Stepwise mutation of a nanobody against CysO-cysteine peptidase

The target was CysO-cysteine peptidase from Acidimicrobiia: MLKISSGLINGIIDHAEVHFPIEVCGLISGVDDDVYEVYRTRNDANSEVLYQLNPLDYLKADRDAQTKGFEIIGVYHSHTSSEAFPSPTDLRLAPDPNWHYLIVSLKMQPPQVRSFRMVDGAIIEEDVLSSIM

The starting nanobody, numbered sequentially along its chain, was: QVQLQESGGGLVQAGGSLRLSCTTSGRSISGGIKSWFRQAPGEEREFVGAINSRGEILDYADSVKGRFTISRDNAKNTFYLQMNSLKTEDTAVYYCAATPFALGFREESFAYWGQGTQVTVSS

In silico complex, binder last:
């Protein structure tokens, strides 16, 4: 389960829409399953179908999260022409299994937002509980 | 802060073997991608190999395929480079690196780096 305010979700959607048709990525931080901060990061792949987090943006986000008593708890990226589901490449590169893996698809309106865990070679979809701000 | 520290470097004769270790300290980075790079004198830092959080090999450089093996022990926050059939051209400073996510295995794709350990292969 991922707990994230509608305001933060809307910020992620806005990030994706501003850069359409290029995929965006970013980081989420918080405590356990509760998201408190969103960090827009550069996508070094600069691609409509792939993403690569910029390592300097990751380091800045990680430091900021630590100063606030949070941890990086996940990553998000956008799909511009496919549904919100992890690619085989996403699974093979295997982010931290404790991370929330959030995907925003702009294939249709309104944007589709789904969250996953990648554990033991399996993709497990999790609920996104949107709390009031 | 996350820190990576290599150990196990040294002098070895050609044809010999050596095992490098990389341990993390400070904040844990148990997931993500772990990699080894190396830098010979006067050369750019080159990719050696990478392993994902499940222990699956993502790639090896062609120059080390069949001779080097990467493994990880997530319980010990440690990953390894087993180097067999060493050649004089394997002489380099070896670096361990980590990142939560990487598409390519270039130096600039990795967020965390060790300080390096010297491996010298004598003929």
């Amino acid at each position: 389960m991922l707990k994230i305010s509608s305001g933060l979700i809307n910020g992620i959607i806005d990030h994706a829409e501003v850069h359409f048709p290029i995929e965006v990525c970013g980081l989420i931080s918080g405590v356990d399953d509760d998201v408190y901060e969103v960090y827009r990061t550069r996508n070094d792949a600069n691609s409509e179908v792939l993403y690569q987090l910029n390592p300097l943006d990751y380091l800045k986000a990680d430091r900021d999260a630590q100063t606030k008593g949070f941890e990086i708890i996940g990553v998000y990226h956008s799909h511009t022409s496919s549904e919100a589901f992890p690619s085989p490449t996403d699974l093979r590169l295997a982010p931290d299994p404790n991370w929330h893996y959030l995907i925003v698809s702009l294939k249709m309106q309104p944007p589709q937002v789904r969250s996953f865990r990648m554990v033991d070679g399996a993709i497990i979809e999790e609920d996104v509980l949107s709390s009031i701000m | 802060q996350v820190q990576l520290q290599e150990s196990g470097g040294g002098l070895v004769q050609a044809g010999g073997s050596l095992r490098l270790s990389c341990t993390t300290s400070g904040r844990s980075i148990s997931g993500g991608i772990k990699s080894w790079f190396r830098q010979a004198p006067g050369e750019e830092r080159e990719f050696v190999g990478a392993i994902n959080s499940r222990g699956e090999i993502l790639d090896y450089a062609d120059s080390v395929k069949g001779r080097f093996t990467i493994s990880r022990d997530n319980a010990k926050n440690t990953f390894y480079l087993q180097m067999n059939s060493l050649k004089t051209e394997d002489t380099a400073v070896y670096y361990c690196a980590a990142t939560p996510f990487a598409l390519g295995f270039r130096e600039e794709s990795f967020a965390y780096w060790g300080q390096g350990t010297q491996v010298t292969v004598s003929s």

Every structure and outcome below reflects how a computational model saw the interface, and none was measured in a laboratory.

Step 1, Arg27Met in the binder's CDR1, scored below the starting design, which remained the incumbent. The arginine had formed a salt bridge with target Asp62 and rested against target Gln66 and Glu71. The variant could not be placed reliably, but methionine has no charge to offer this acidic patch, which may explain the loss.

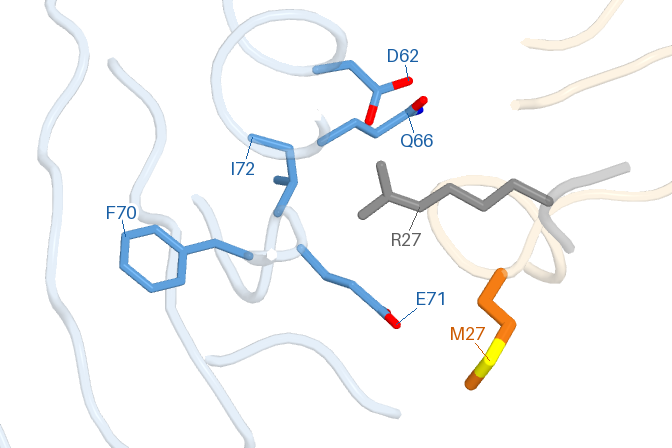
Arg27Met laid onto the earlier pose, with the old side chain gray, the new one orange, and target residues including Asp62, Gln66 and Glu71 blue. Throughout, dashed lines are the polar contacts of just the one model drawn; the text counts only contacts that most of the models share.

In step 2, Ile33Phe in CDR1 was predicted to impair binding. Isoleucine had leaned on target Leu93, and with phenylalanine the model found no dependable arrangement. Both are hydrophobic, so size or shape was the likelier problem.

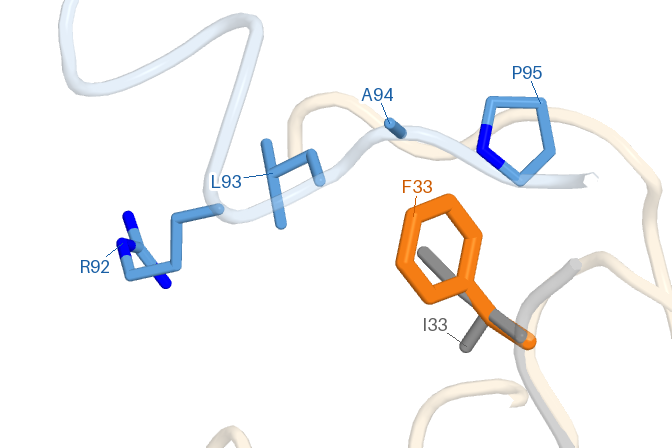
Ile33Phe beside target Arg92, Leu93, Ala94 and Pro95.

Step 3 paired Gly31Arg in CDR1 with Ala111Lys in CDR3 and scored below the incumbent. The glycine's backbone had hydrogen-bonded to target Asp96, and the alanine had sat against target Leu59. The new pose was uncertain. A long, charged lysine may suit a leucine neighbour poorly, but neither mutation could be blamed separately.

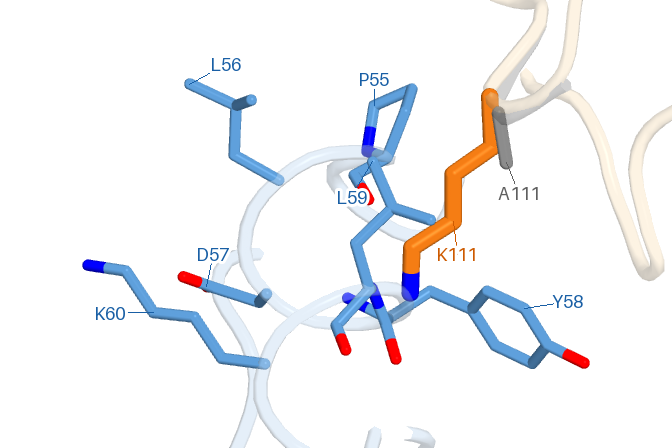
Ala111Lys laid onto the earlier pose, near target Pro55, Tyr58, Leu59 and Lys60.

Ile33Trp, in step 4, also scored below the incumbent. Replacing the isoleucine next to target Leu93 again left the complex poorly defined. Two aromatic residues had now fared worse here, suggesting limited room for a broad, rigid ring.

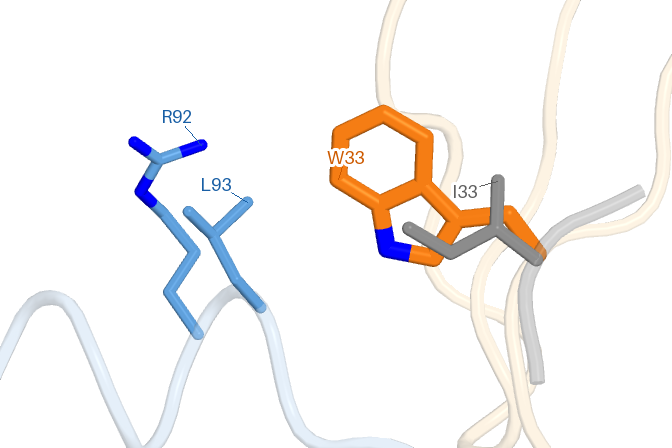
Ile33Trp beside target Arg92 and Leu93.

Step 5, Arg54Asn in CDR2, scored about level with the incumbent and was not kept. Arginine had hydrogen-bonded to the backbone of target Leu91 and touched target Asp120 and Gly121, whereas the shorter asparagine retained only Asp120. Elsewhere, binder Ser30 gained a hydrogen bond to target Asp96, binder Glu56 gained a salt bridge with target Arg92, and binder Phe101 exchanged target Leu93 for Leu53. The gains and losses may have cancelled.

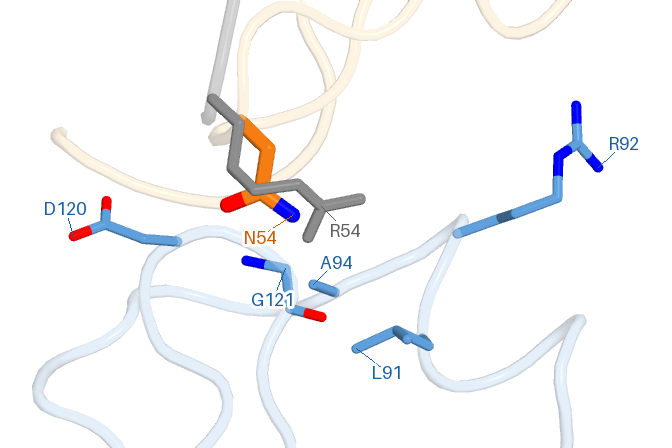
Arg54Asn among target Leu91, Arg92, Asp120 and Gly121.

Step 6 combined Ser30Gly in CDR1 with Leu58Ser in CDR2, and the pair was predicted to impair binding. Binder Ser30 had only grazed target Asp96, while binder Leu58 had lain against target Arg92 and Leu93 and hydrogen-bonded to Arg92 through its backbone. A small polar serine probably could not replace that packing, although no trustworthy pose emerged and the two effects were not separated.

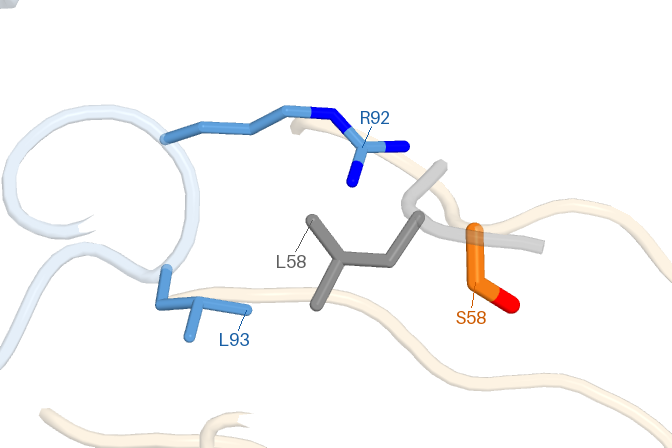
Leu58Ser laid onto the earlier pose, beside target Arg92 and Leu93.

In step 7, Gly32His in CDR1 scored above the incumbent and was carried forward. Glycine had merely brushed target Ala94, Pro95 and Asp96. Histidine supplied a polar ring that hydrogen-bonded to target Tyr58. The bond from binder Gly31 to target Asp96 now joined backbone to backbone, while binder Tyr112 lost its hydrogen bond to target Asp62. Engaging a nearly idle position apparently outweighed that loss.

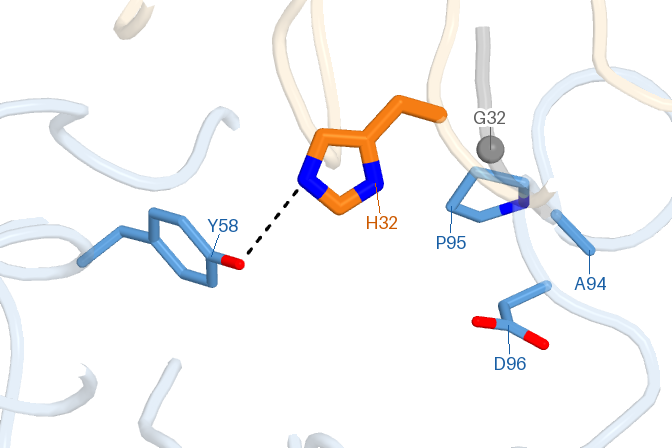
Gly32His with target Tyr58, Ala94, Pro95 and Asp96.

Gly31Phe in CDR1 and Ser53Trp in CDR2, made together in step 8, scored below the new incumbent. The glycine had hydrogen-bonded to the backbone of target Asp96, and the serine to that of target Pro95. Both bonds gave way to packing, with phenylalanine against target Asp96 and Pro97 and tryptophan against Pro97. Binder Tyr112 regained its bond to target Asp62, but binder Arg27 lost its salt bridge there, and binder Leu58 lost its hold on target Arg92. The added bulk may have shifted the whole nanobody.

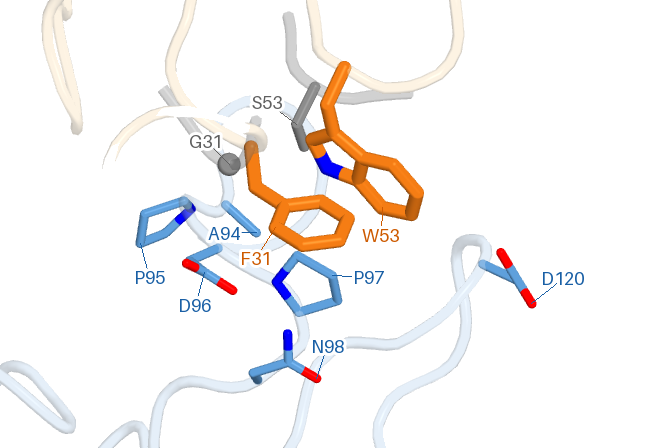
Gly31Phe and Ser53Trp near target Pro95, Asp96 and Pro97.

Step 9 introduced Leu103Ile and Gly104Ile in CDR3, which were predicted to improve binding greatly and joined His32 in the incumbent. Ile103 preserved the leucine's contacts with target Leu50, Gln52 and Leu93, including a backbone hydrogen bond to Gln52, and also reached target Thr89. Where glycine had hardly met Gln52, Ile104 nestled against it and target Ala45 and made its own backbone hydrogen bond to Gln52. Isoleucine favors an extended backbone, so the pair may have both steadied the loop and covered more surface.

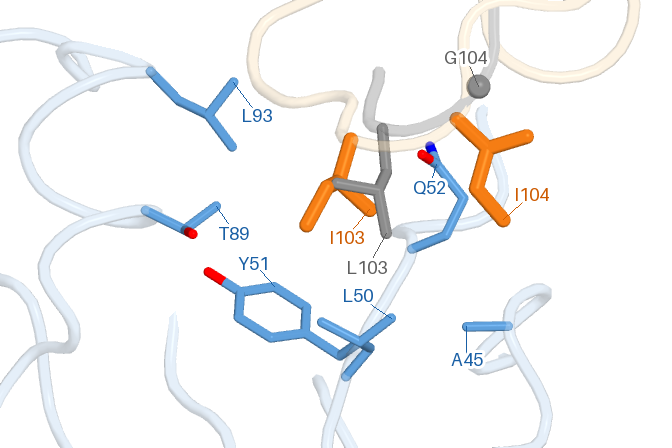
Leu103Ile and Gly104Ile with target Ala45, Leu50, Gln52, Thr89 and Leu93.

With Gly31Ser in CDR1 and Phe105Arg in CDR3, step 10 scored far below the incumbent. By then the glycine only skimmed target Pro95 and Asp96, and the phenylalanine scarcely reached target Leu93. The variant had no reliable pose, and such faint contacts did not explain so large a drop. Either original residue might have supported the shape of its loop.

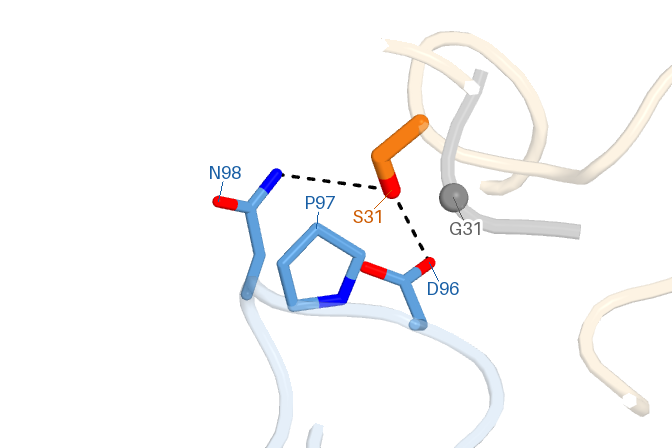
Gly31Ser near target Asp96, Pro97 and Asn98.

Step 11 joined Arg54Asn to Ser109Gln in CDR3 and was predicted to impair binding severely. Asparagine gave up the bond to the backbone of target Leu91 and the close fit against target Asp120 and Gly121. Glutamine, replacing a serine at the fringe of the interface, hydrogen-bonded to target Asp44 and touched target Gln52. Binder Glu56 also gained a salt bridge with target Arg92, and binder Asn52 met target Pro95. New contacts therefore did not guarantee a better result. Since Arg54Asn alone had been neutral in an earlier background, the cause remained unclear.

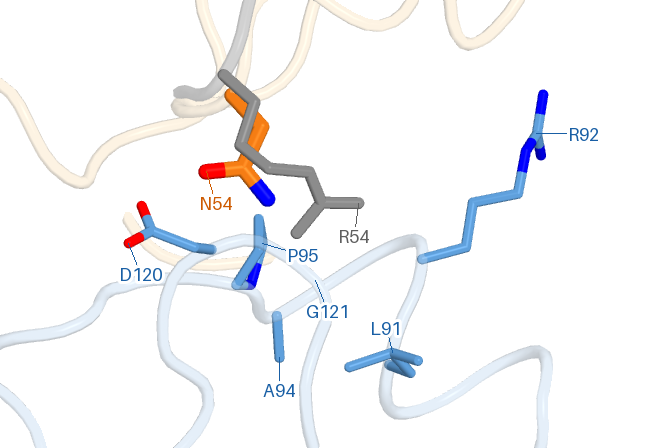
Arg54Asn with target Leu91, Arg92, Pro95, Asp120 and Gly121.

Pro100Asp and Glu108Arg, both in CDR3, scored far below the incumbent in step 12. Proline had fitted against the aromatic rings of target Tyr58 and Trp99, while glutamate had made only glancing contact with target Asp44 and Pro55. The model could not settle on a pose. Burying an aspartate against those rings would plausibly be costly, though the charge reversal at binder position 108 may have contributed.

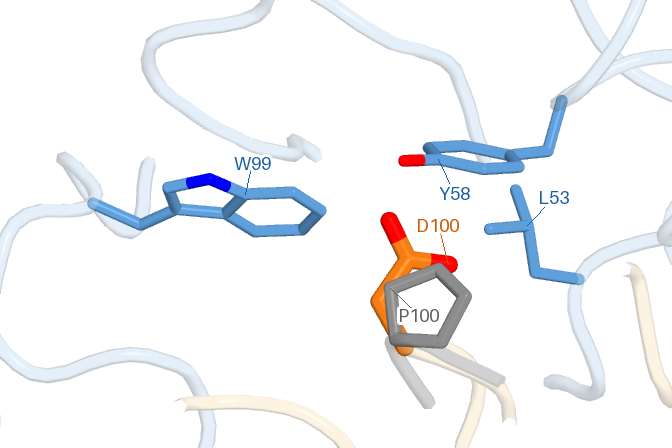
Pro100Asp laid onto the earlier pose, beside target Leu53, Tyr58 and Trp99.

Step 13, Ile104Ala, scored below the incumbent. Alanine kept the backbone hydrogen bond to target Gln52 but lost the packing against target Ala45 and Gln52. Trimming a side chain while its backbone bond survives helps to separate their roles, and here it suggested that the isoleucine side chain itself mattered.

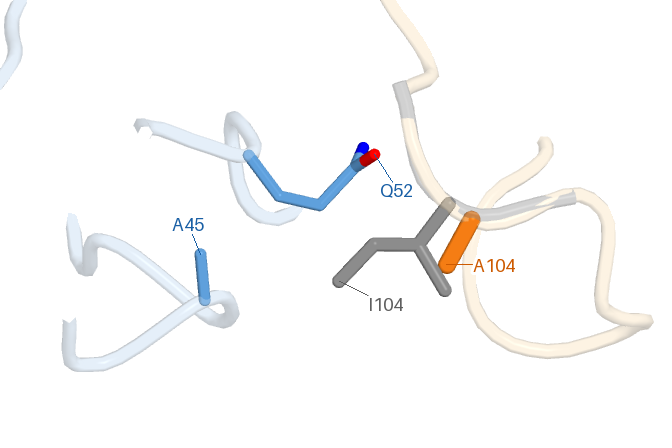
Ile104Ala beside target Ala45 and Gln52.

In step 14, Leu58Tyr was predicted to impair binding. The tyrosine still met target Leu93 but lost both the packing and the backbone hydrogen bond with target Arg92. Binder Asn52 also lost its bond to the Arg92 backbone, and binder Arg54 came away from target Gly121. The larger ring seemed to unseat CDR2.

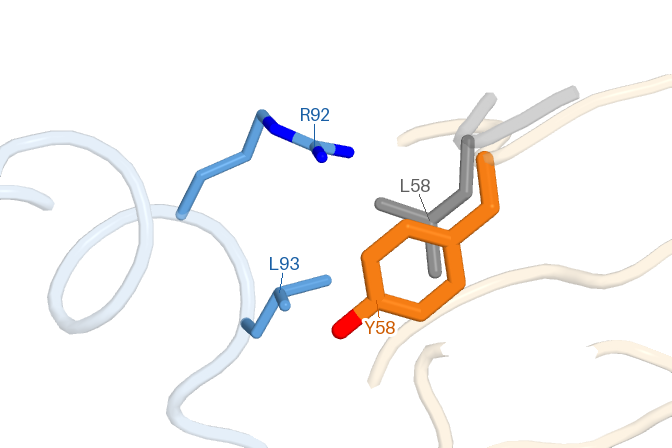
Leu58Tyr beside target Arg92 and Leu93.

Arg27Asn, the mutation in step 15, scored below the incumbent. The arginine had been forming salt bridges with target Asp62 and Glu71 and lying along target Gln66, whereas asparagine made no lasting contact. Together with the methionine result, this pointed to a need for positive charge on a long side chain.

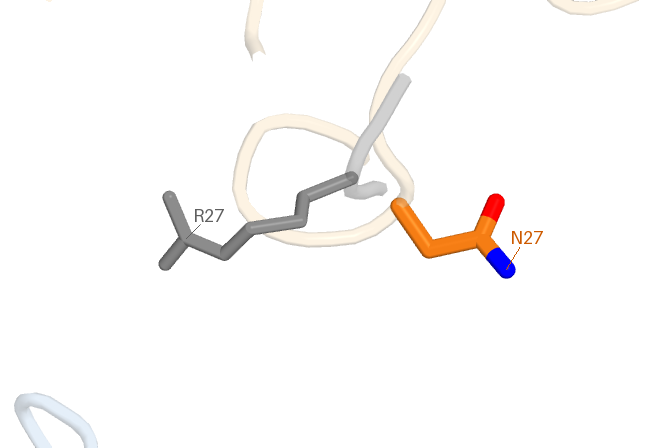
Arg27Asn with the old binder laid onto the new pose and no target residue near enough to be drawn.

Step 16, Ala111Tyr, was predicted to impair binding sharply. Alanine's methyl group had tucked against target Leu59, and the tyrosine variant could not be positioned with any certainty. The space was probably too tight for a large residue, which would also fit the earlier pair containing Ala111Lys.

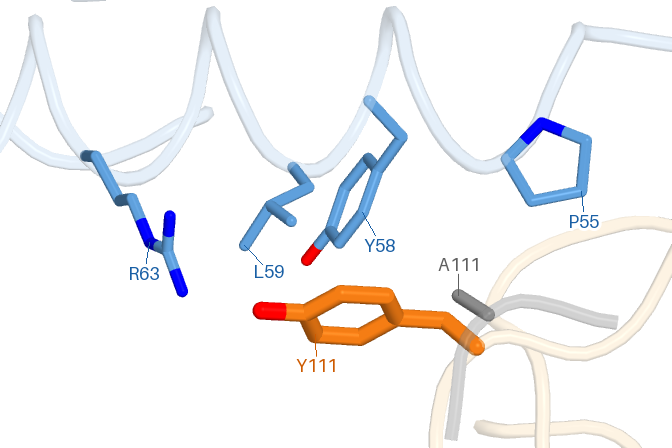
Ala111Tyr among target Pro55, Tyr58, Leu59 and Arg63.

The best design of the series carried Gly32His, Leu103Ile and Gly104Ile, scored far above the start, and had a confidently predicted interface: QVQLQESGGGLVQAGGSLRLSCTTSGRSISGHIKSWFRQAPGEEREFVGAINSRGEILDYADSVKGRFTISRDNAKNTFYLQMNSLKTEDTAVYYCAATPFAIIFREESFAYWGQGTQVTVSS

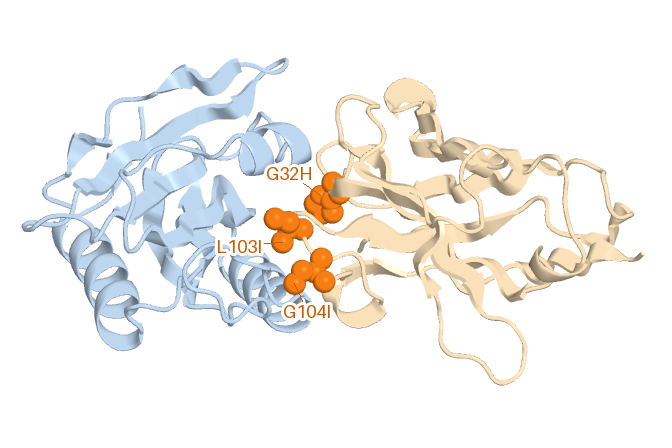
The whole final complex, with the target pale blue, the binder pale orange, and the side chains from Gly32His, Leu103Ile and Gly104Ile as orange spheres.

Against this target, the predictions favored a largely hydrophobic CDR3. Binder Ile103 and Ile104 covered the surface around target Ala45, Leu50, Thr89 and Leu93 while their backbones bonded to target Gln52. Binder Pro100 met target Tyr58 and Trp99, binder Phe101 met target Tyr51 and Leu93, and the binder's small Ala111 and aromatic Tyr112 shared target Leu59.

In CDR1, they favored a long, positive Arg27 facing target Asp62 and Glu71, and histidine over glycine at position 32, although its hydrogen bond was not among the final model's main contacts. In CDR2, they favored a medium-sized, aliphatic Leu58 against target Arg92 and Leu93, with binder Asn52 and Arg54 hydrogen-bonding to the nearby target backbone.

On the binder, the predictions argued against aromatic rings at positions 33, 58 and 111, neutral replacements for Arg27, and shortening Ile104. Replacing Gly31 or putting a charge at position 100 also looked unfavorable, but that evidence came only from paired mutations.